Researcher: The target is the DNA repair protein RadC from Pseudomonadota: MSASNKVADTTPSALAQYASIQDDPLIREAIRLLEKRIFKRGTKLSGPDGARDYLRLKLAGEALEVFAVLFLDTKHHVIAYEPMFHGTIDGASVYPRAVLKRAIEHNCSAVIFAHNHPSGTTKPSHADKEITSRLKSVLELVDVRVLDHFIVGKGTPFSFAETGLL

The starting design is a 66-residue minibinder: MRLRKVSSRPVRSPRAAIERLDRRVRRGDHLEKLAQAGPSAALFEDTRTEHLYVVRNGRLVELEFV

Backbone model:
């Protein structure tokens, strides 16, 4: 998943060039603090802002496209974050059966999707819209709500919900 | 690929419904358990038809790919 384990040089600065963003001490601490707030008992996600910051940080270091799912309970507390599909994200690479399986295993009531564009664009492709619609249709059949889908690139992640695509 | 709901029915005991499906798995029917959350939620697949059976929220739901 991460390209950070490659070592081509023994100097400290060269080794740092191969570390993923997720290995950066500042980024890891920011993630830790956000997870403490998000997973804290009695705290729930209110709208897209809480999840946006967390998902932006979790996906910022990914060198390839990663499609991830945030699983939420009935009170919208986070149960789990799972990066589920890697590589080019399209209708053939995203498997609704796999998402359904994880949703049942977590017994979640809602989900938030996210994926990154390593190019930096936050604009949804046609494939992104089709994938979102397909997954929403599947999960609604078993009473799991899709609350949002974020596209992470450069700048503020794009929200399907805030733009009316959900 | 999309899924559609073939049927949905209430079950008085989700635990008993899951146990019935588990017995089909154990006796070698073409059924496989894919997931379970406690005594009340589970996902099964008929490996011949690829239909999915979901026990959740007091219901048994059958899904098929279209």

Where do they meet?

Modeller: The binder's strands lie against a largely helical site. The target offers hydrophobic Leu100, Ile104, Val138, Leu141 and Val142, charged Arg97, Lys101 and Glu105, and loops containing Asn107, Cys108 and Asp143. Every structure and outcome here is computed, not measured. Each trial is compared with the parent sequence, the best design up to that point.

Researcher: Sort Leu43Val into one of three bins: stronger binder, weaker binder, or no change.

Modeller: A much weaker binder, by prediction. Leu43, on the binder's third strand, rests against target Leu100, Lys101 and Ile104. The variant has no reliable placement, perhaps because valine is too short to reach across that patch.

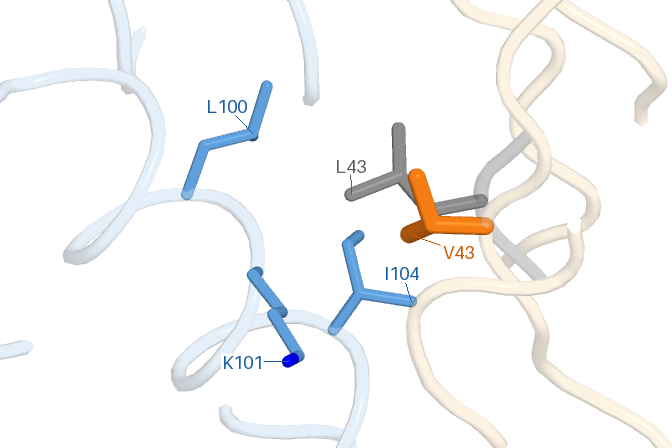
Leu43Val beside target Leu100, Lys101 and Ile104, with the old side chain gray, the new one orange and target residues blue. In every panel, a dashed line is a polar contact in that particular model; the discussion ignores those that don't recur across predictions.

Researcher: Does Leu34Tyr leave binding unchanged?

Modeller: No, predicted binding falls sharply. Leu34, on the second strand, leans on target Lys101. A bulkier aromatic ring may fit poorly there, though tyrosine's contacts are uncertain.

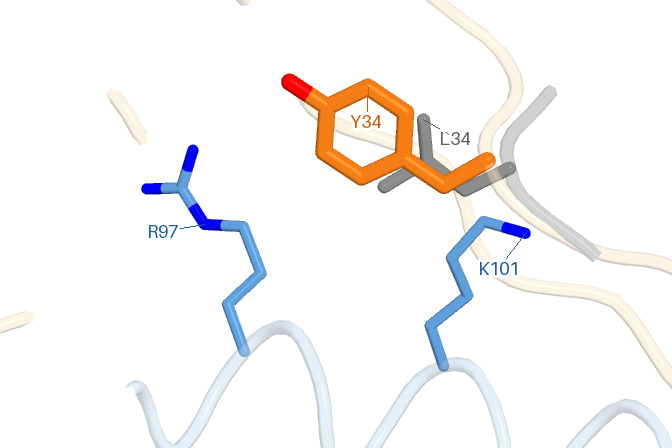
Leu34Tyr with target Arg97 and Lys101.

Researcher: Consider Lys5Phe/Ala37Asn. Does it raise, lower, or preserve binding?

Modeller: It lowers predicted binding. Lys5, on the first strand, meets target Leu141, while Ala37, on the second, meets target Asn107. The variant cannot be placed with confidence, and neither mutation can be blamed alone.

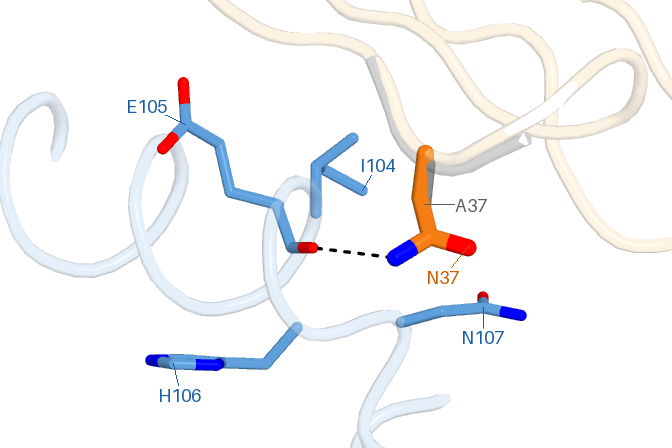
Ala37Asn with target Ile104, Glu105, His106 and Asn107.

Researcher: Which bin suits Glu45Ile: stronger, weaker, or no change?

Modeller: Far weaker, as modelled. Glu45, on the third strand, forms a salt bridge with target Arg97. Isoleucine has no charge to offer, which probably explains why no clear binding arrangement emerges.

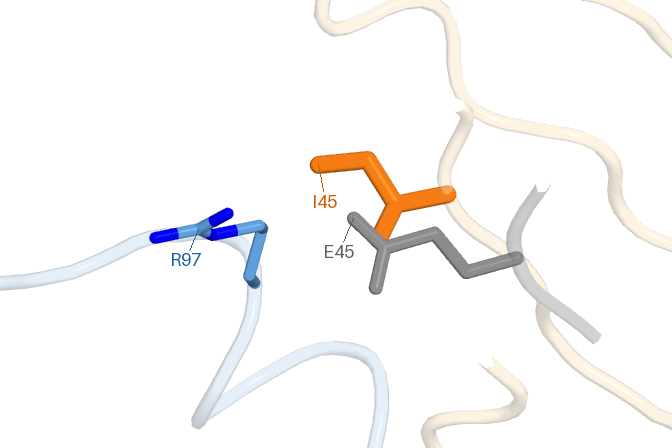
Glu45Ile with target Arg97.

Researcher: Is binding the same after Ala37Asp/Leu63Phe?

Modeller: No, it is predicted to drop. Ala37 touches target Asn107, and Leu63, on the fifth strand, touches target Leu141. Either the new charge or the larger ring could interfere, but the complex is too uncertain to say which.

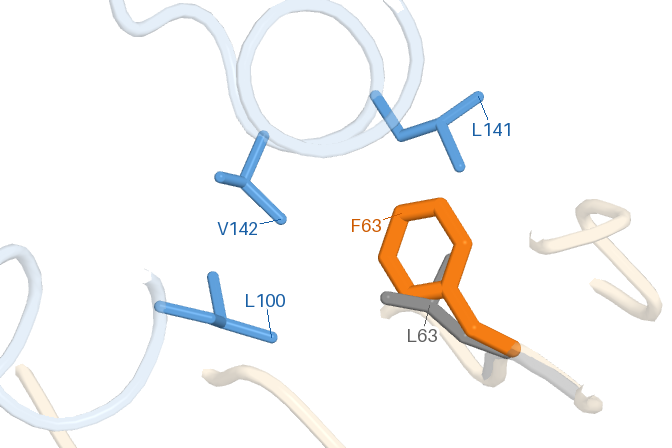
Leu63Phe overlaid on the parent's pose, with target Leu100, Leu141 and Val142.

Researcher: Take Arg56Pro. Does it raise, lower, or preserve binding?

Modeller: It greatly lowers computed binding. From the fourth strand, Arg56 hydrogen-bonds to target Asn107 and to the target backbone at Cys108, Val142 and Asp143. Proline cannot donate those bonds and may also distort the strand. Its own position is unresolved.

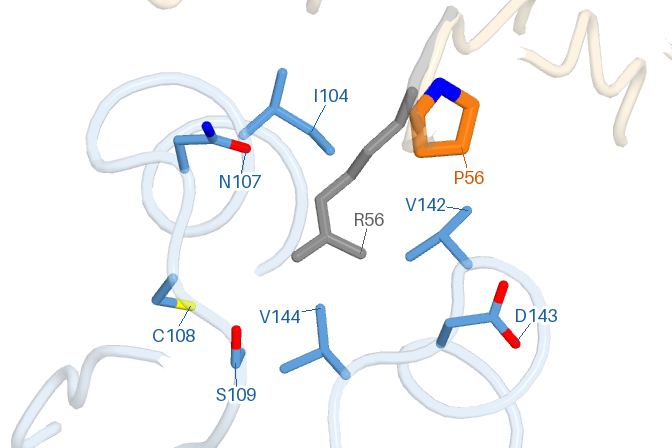
Arg56Pro overlaid on the parent's pose, with target residues including Asn107, Cys108, Val142 and Asp143.

Researcher: Sort Lys5Ala/Leu43Ile: stronger, weaker, or no change?

Modeller: Much weaker in the prediction, with no dependable placement. Alanine shortens the side chain that reached target Leu141. Isoleucine, like valine, branches next to the backbone, which may suit the target's Leu100, Lys101 and Ile104 patch poorly. The two effects cannot be separated here.

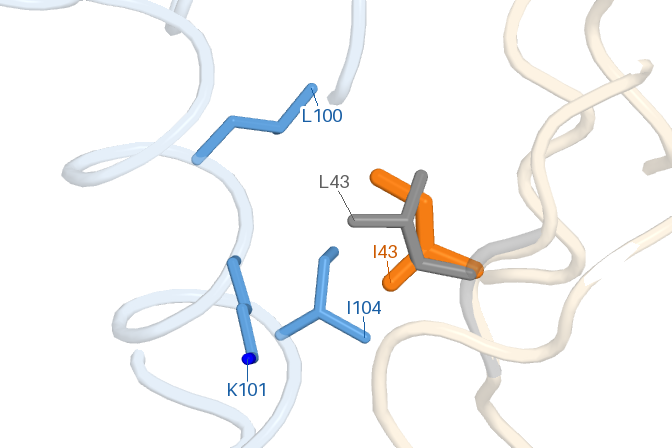
Leu43Ile overlaid on the parent's pose, with target Leu100, Lys101 and Ile104.

Researcher: Does Arg56Asp leave binding unchanged?

Modeller: No, expected binding goes down steeply. Arginine can donate hydrogen bonds to the target's backbone carbonyls, whereas short, negative aspartate would probably be repelled by them. No trustworthy new contacts emerge.

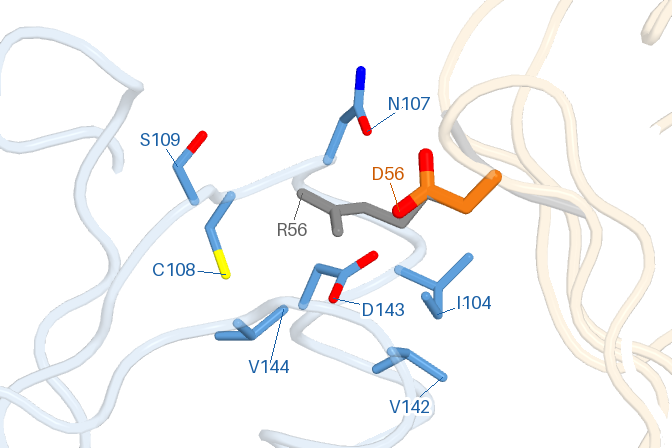
Arg56Asp overlaid on the parent's pose, with target residues including Asn107, Cys108, Val142 and Asp143.

Researcher: Consider Val54Phe. Is binding raised, lowered, or preserved?

Modeller: Lowered a great deal, by prediction. Val54, on the fourth strand, sits against target Ile104 and Val142. Phenylalanine is also hydrophobic, so the lack of a settled complex suggests too little room for its ring.

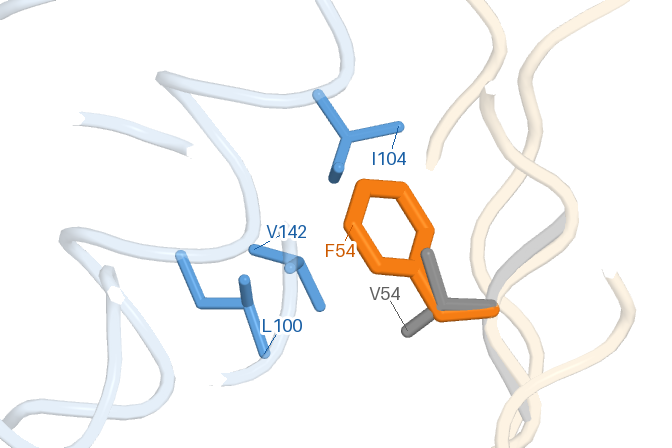
Val54Phe overlaid on the parent's pose, with target Leu100, Ile104 and Val142.

Researcher: Where does Arg56Leu belong: stronger, weaker, or no change?

Modeller: Far weaker, as computed, and its placement is doubtful. Leucine suits a strand, but its side chain cannot hydrogen-bond to target Asn107 or the nearby backbone. Alongside proline and aspartate, it points to the loss of arginine's bonds as the shared problem.

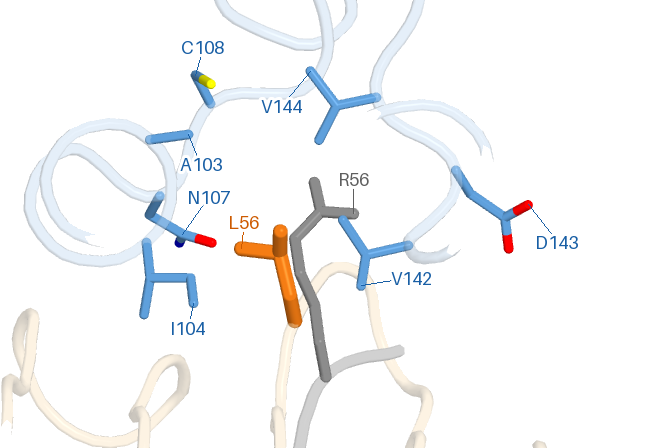
Arg56Leu with target residues including Ile104, Asn107, Cys108, Val142 and Asp143.

Researcher: Does binding stay level with Leu34Val/Ala37Asp?

Modeller: No, modelled binding falls heavily. The pair shortens the side chain against target Lys101 and adds a charge where alanine met target Asn107. Without a credible complex, or either mutation alone, the cause stays open.

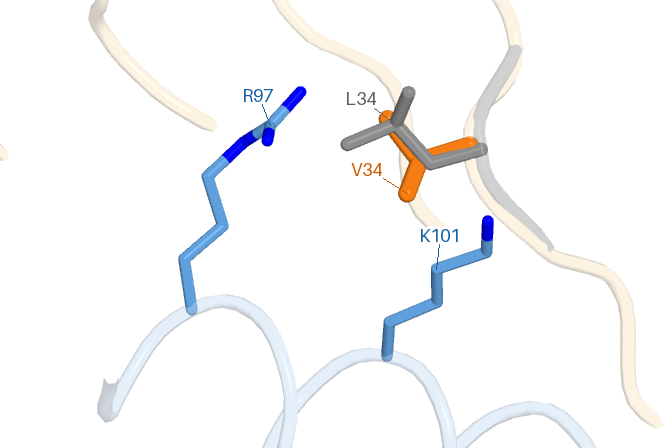
Leu34Val overlaid on the parent's pose, with target Arg97 and Lys101.

Researcher: Consider Leu43Met. Does it raise, lower, or preserve binding?

Modeller: It greatly raises predicted binding. Methionine meets the same target residues as leucine: Leu100, Lys101 and Ile104. Its longer, flexible, unbranched chain plausibly follows that surface better than leucine, valine or isoleucine can. Leu43Met joins the parent sequence.

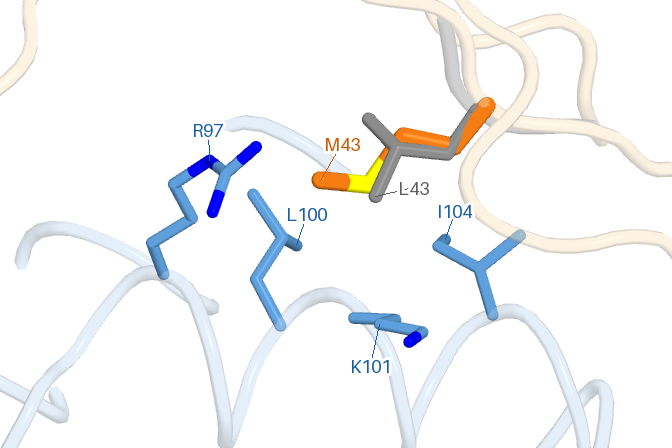
Leu43Met with target Arg97, Leu100, Lys101 and Ile104.

Researcher: Sort Ala41Leu: stronger, weaker, or no change?

Modeller: Much weaker than the new parent, by prediction. Ala41, on the third strand, only grazes target Ile104 and Asn107. Leucine leaves the binder's placement uncertain, perhaps because the gap is too narrow for it.

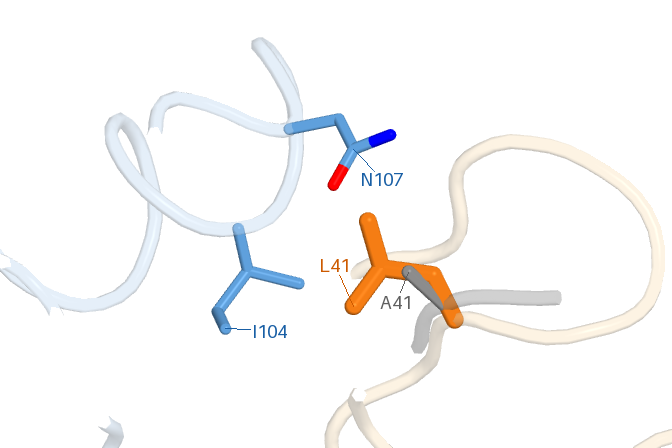
Ala41Leu with target Ile104 and Asn107.

Researcher: Does Ala35Gly leave binding unchanged?

Modeller: No, computed binding goes down. Ala35, on the second strand, nestles among target Lys101, Ile104 and Glu105. Glycine merely brushes Glu105, and the backbone hydrogen bond from binder Gln36 to that residue disappears. The methyl group probably both fills space and steadies the strand.

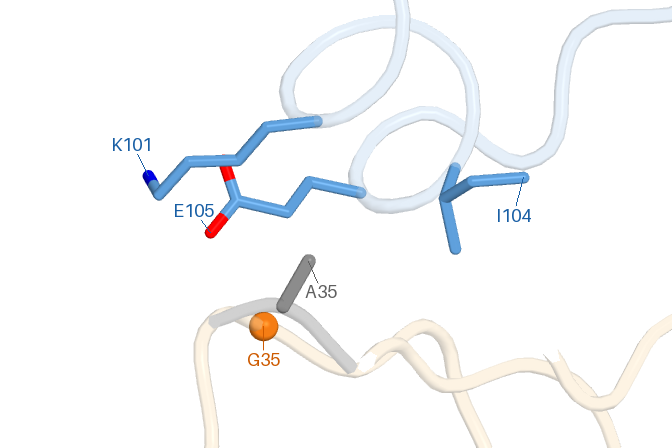
Ala35Gly with target Lys101, Ile104 and Glu105.

Researcher: Take Gln36Thr/Ser40Asp. Does it raise, lower, or preserve binding?

Modeller: It raises modelled binding. On the second strand, Gln36's backbone hydrogen bond to target Glu105 gives way to a faint contact from threonine. On the third, Ser40 had no steady partner, and aspartate just reaches target Asn107. Binder Leu34 and Ala37 also lose their packing against target Lys101 and Asn107, respectively. These contacts do not explain the gain, and neither mutation can take sole credit. Both enter the parent sequence.

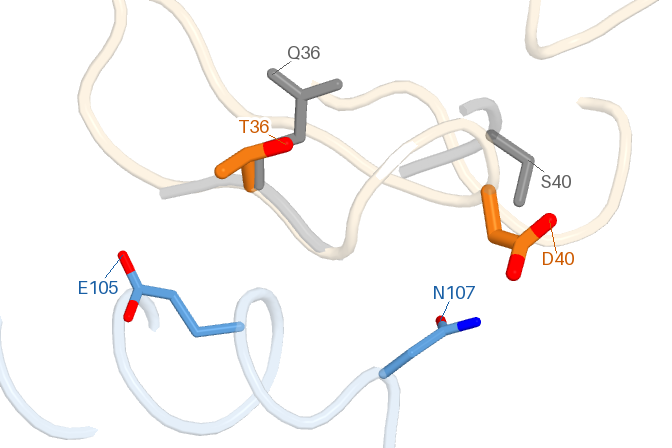
Gln36Thr/Ser40Asp with target Glu105 and Asn107.

Researcher: Which bin suits Pro14Asn: stronger, weaker, or no change?

Modeller: Stronger, by prediction. Position 14 lies in the binder's first helix, where neither residue makes lasting contact with the target. Meanwhile, binder Arg56 loses its bond to the backbone of target Asp143. The contacts offer no reason for the improvement, though an effect on the binder's fold is possible. Pro14Asn is carried forward.

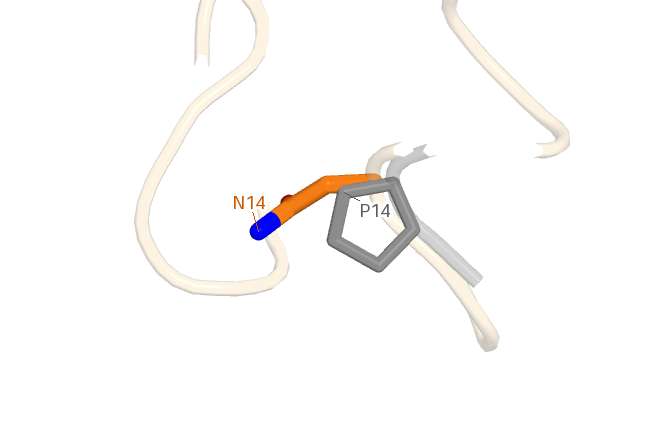
Pro14Asn, with no target residue near enough to be drawn.

Researcher: Does Ala37Ile leave binding unchanged?

Modeller: No, predicted binding drops sharply. In this parent, Ala37 lies against target Glu105. Bulky, branched isoleucine may crowd that spot, although the variant's contacts cannot be established. The parent sequence keeps alanine.

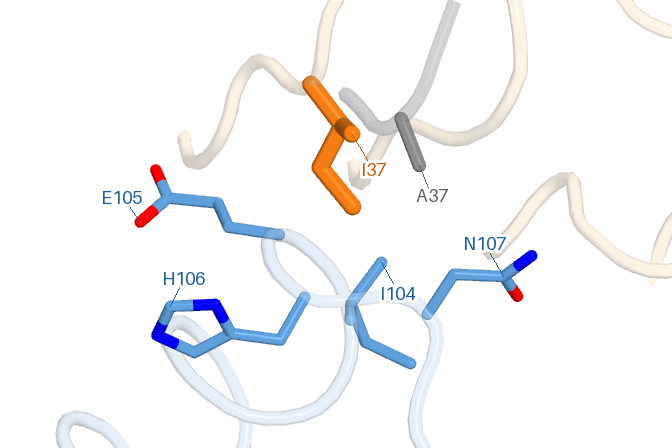
Ala37Ile with target Ile104, Glu105, His106 and Asn107.

Researcher: Which design comes out best overall?

Modeller: The one carrying Pro14Asn/Gln36Thr/Ser40Asp/Leu43Met. It is predicted to bind far better than the starting design, with a confidently modelled interface. Its sequence is: MRLRKVSSRPVRSNRAAIERLDRRVRRGDHLEKLATAGPDAAMFEDTRTEHLYVVRNGRLVELEFV

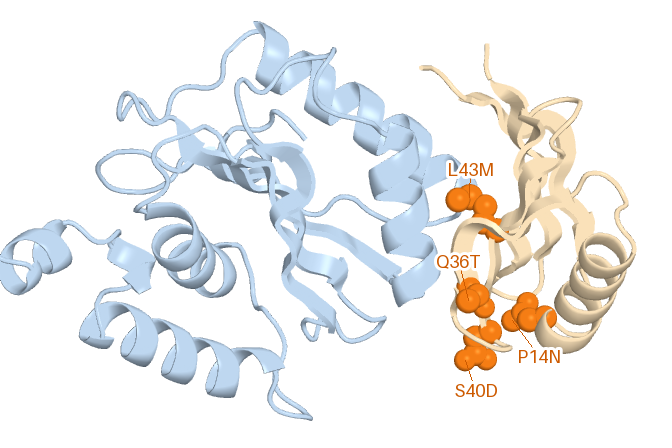
The whole final complex, with the target pale blue, the binder pale orange and side chains that differ from the start as orange spheres.

Researcher: What does this target want from a binder?

Modeller: The predictions favor closely fitted hydrophobic contacts flanked by polar anchors. Binder position 43 does best with flexible methionine against target Leu100, Lys101 and Ile104. Compact Val54 covers target Ile104 and Val142, while binder Lys5 and Leu63 rest on target Leu141, though those two were only changed alongside other mutations.

The favored anchors are a negative charge at position 45, facing target Arg97, and arginine at 56, bonding to target Asn107 and the backbone of Cys108 and Val142. Alanine is preferred at 35, 37 and 41, where the binder approaches the target's stretch from Lys101 to Asn107. Binder Asn14 and the Thr36/Asp40 pair also help, for unclear reasons.

The predictions argue against removing either anchor, putting side chains that branch next to the backbone at 43, trimming 35 to glycine, or adding bulk at 34, 37, 41 or 54.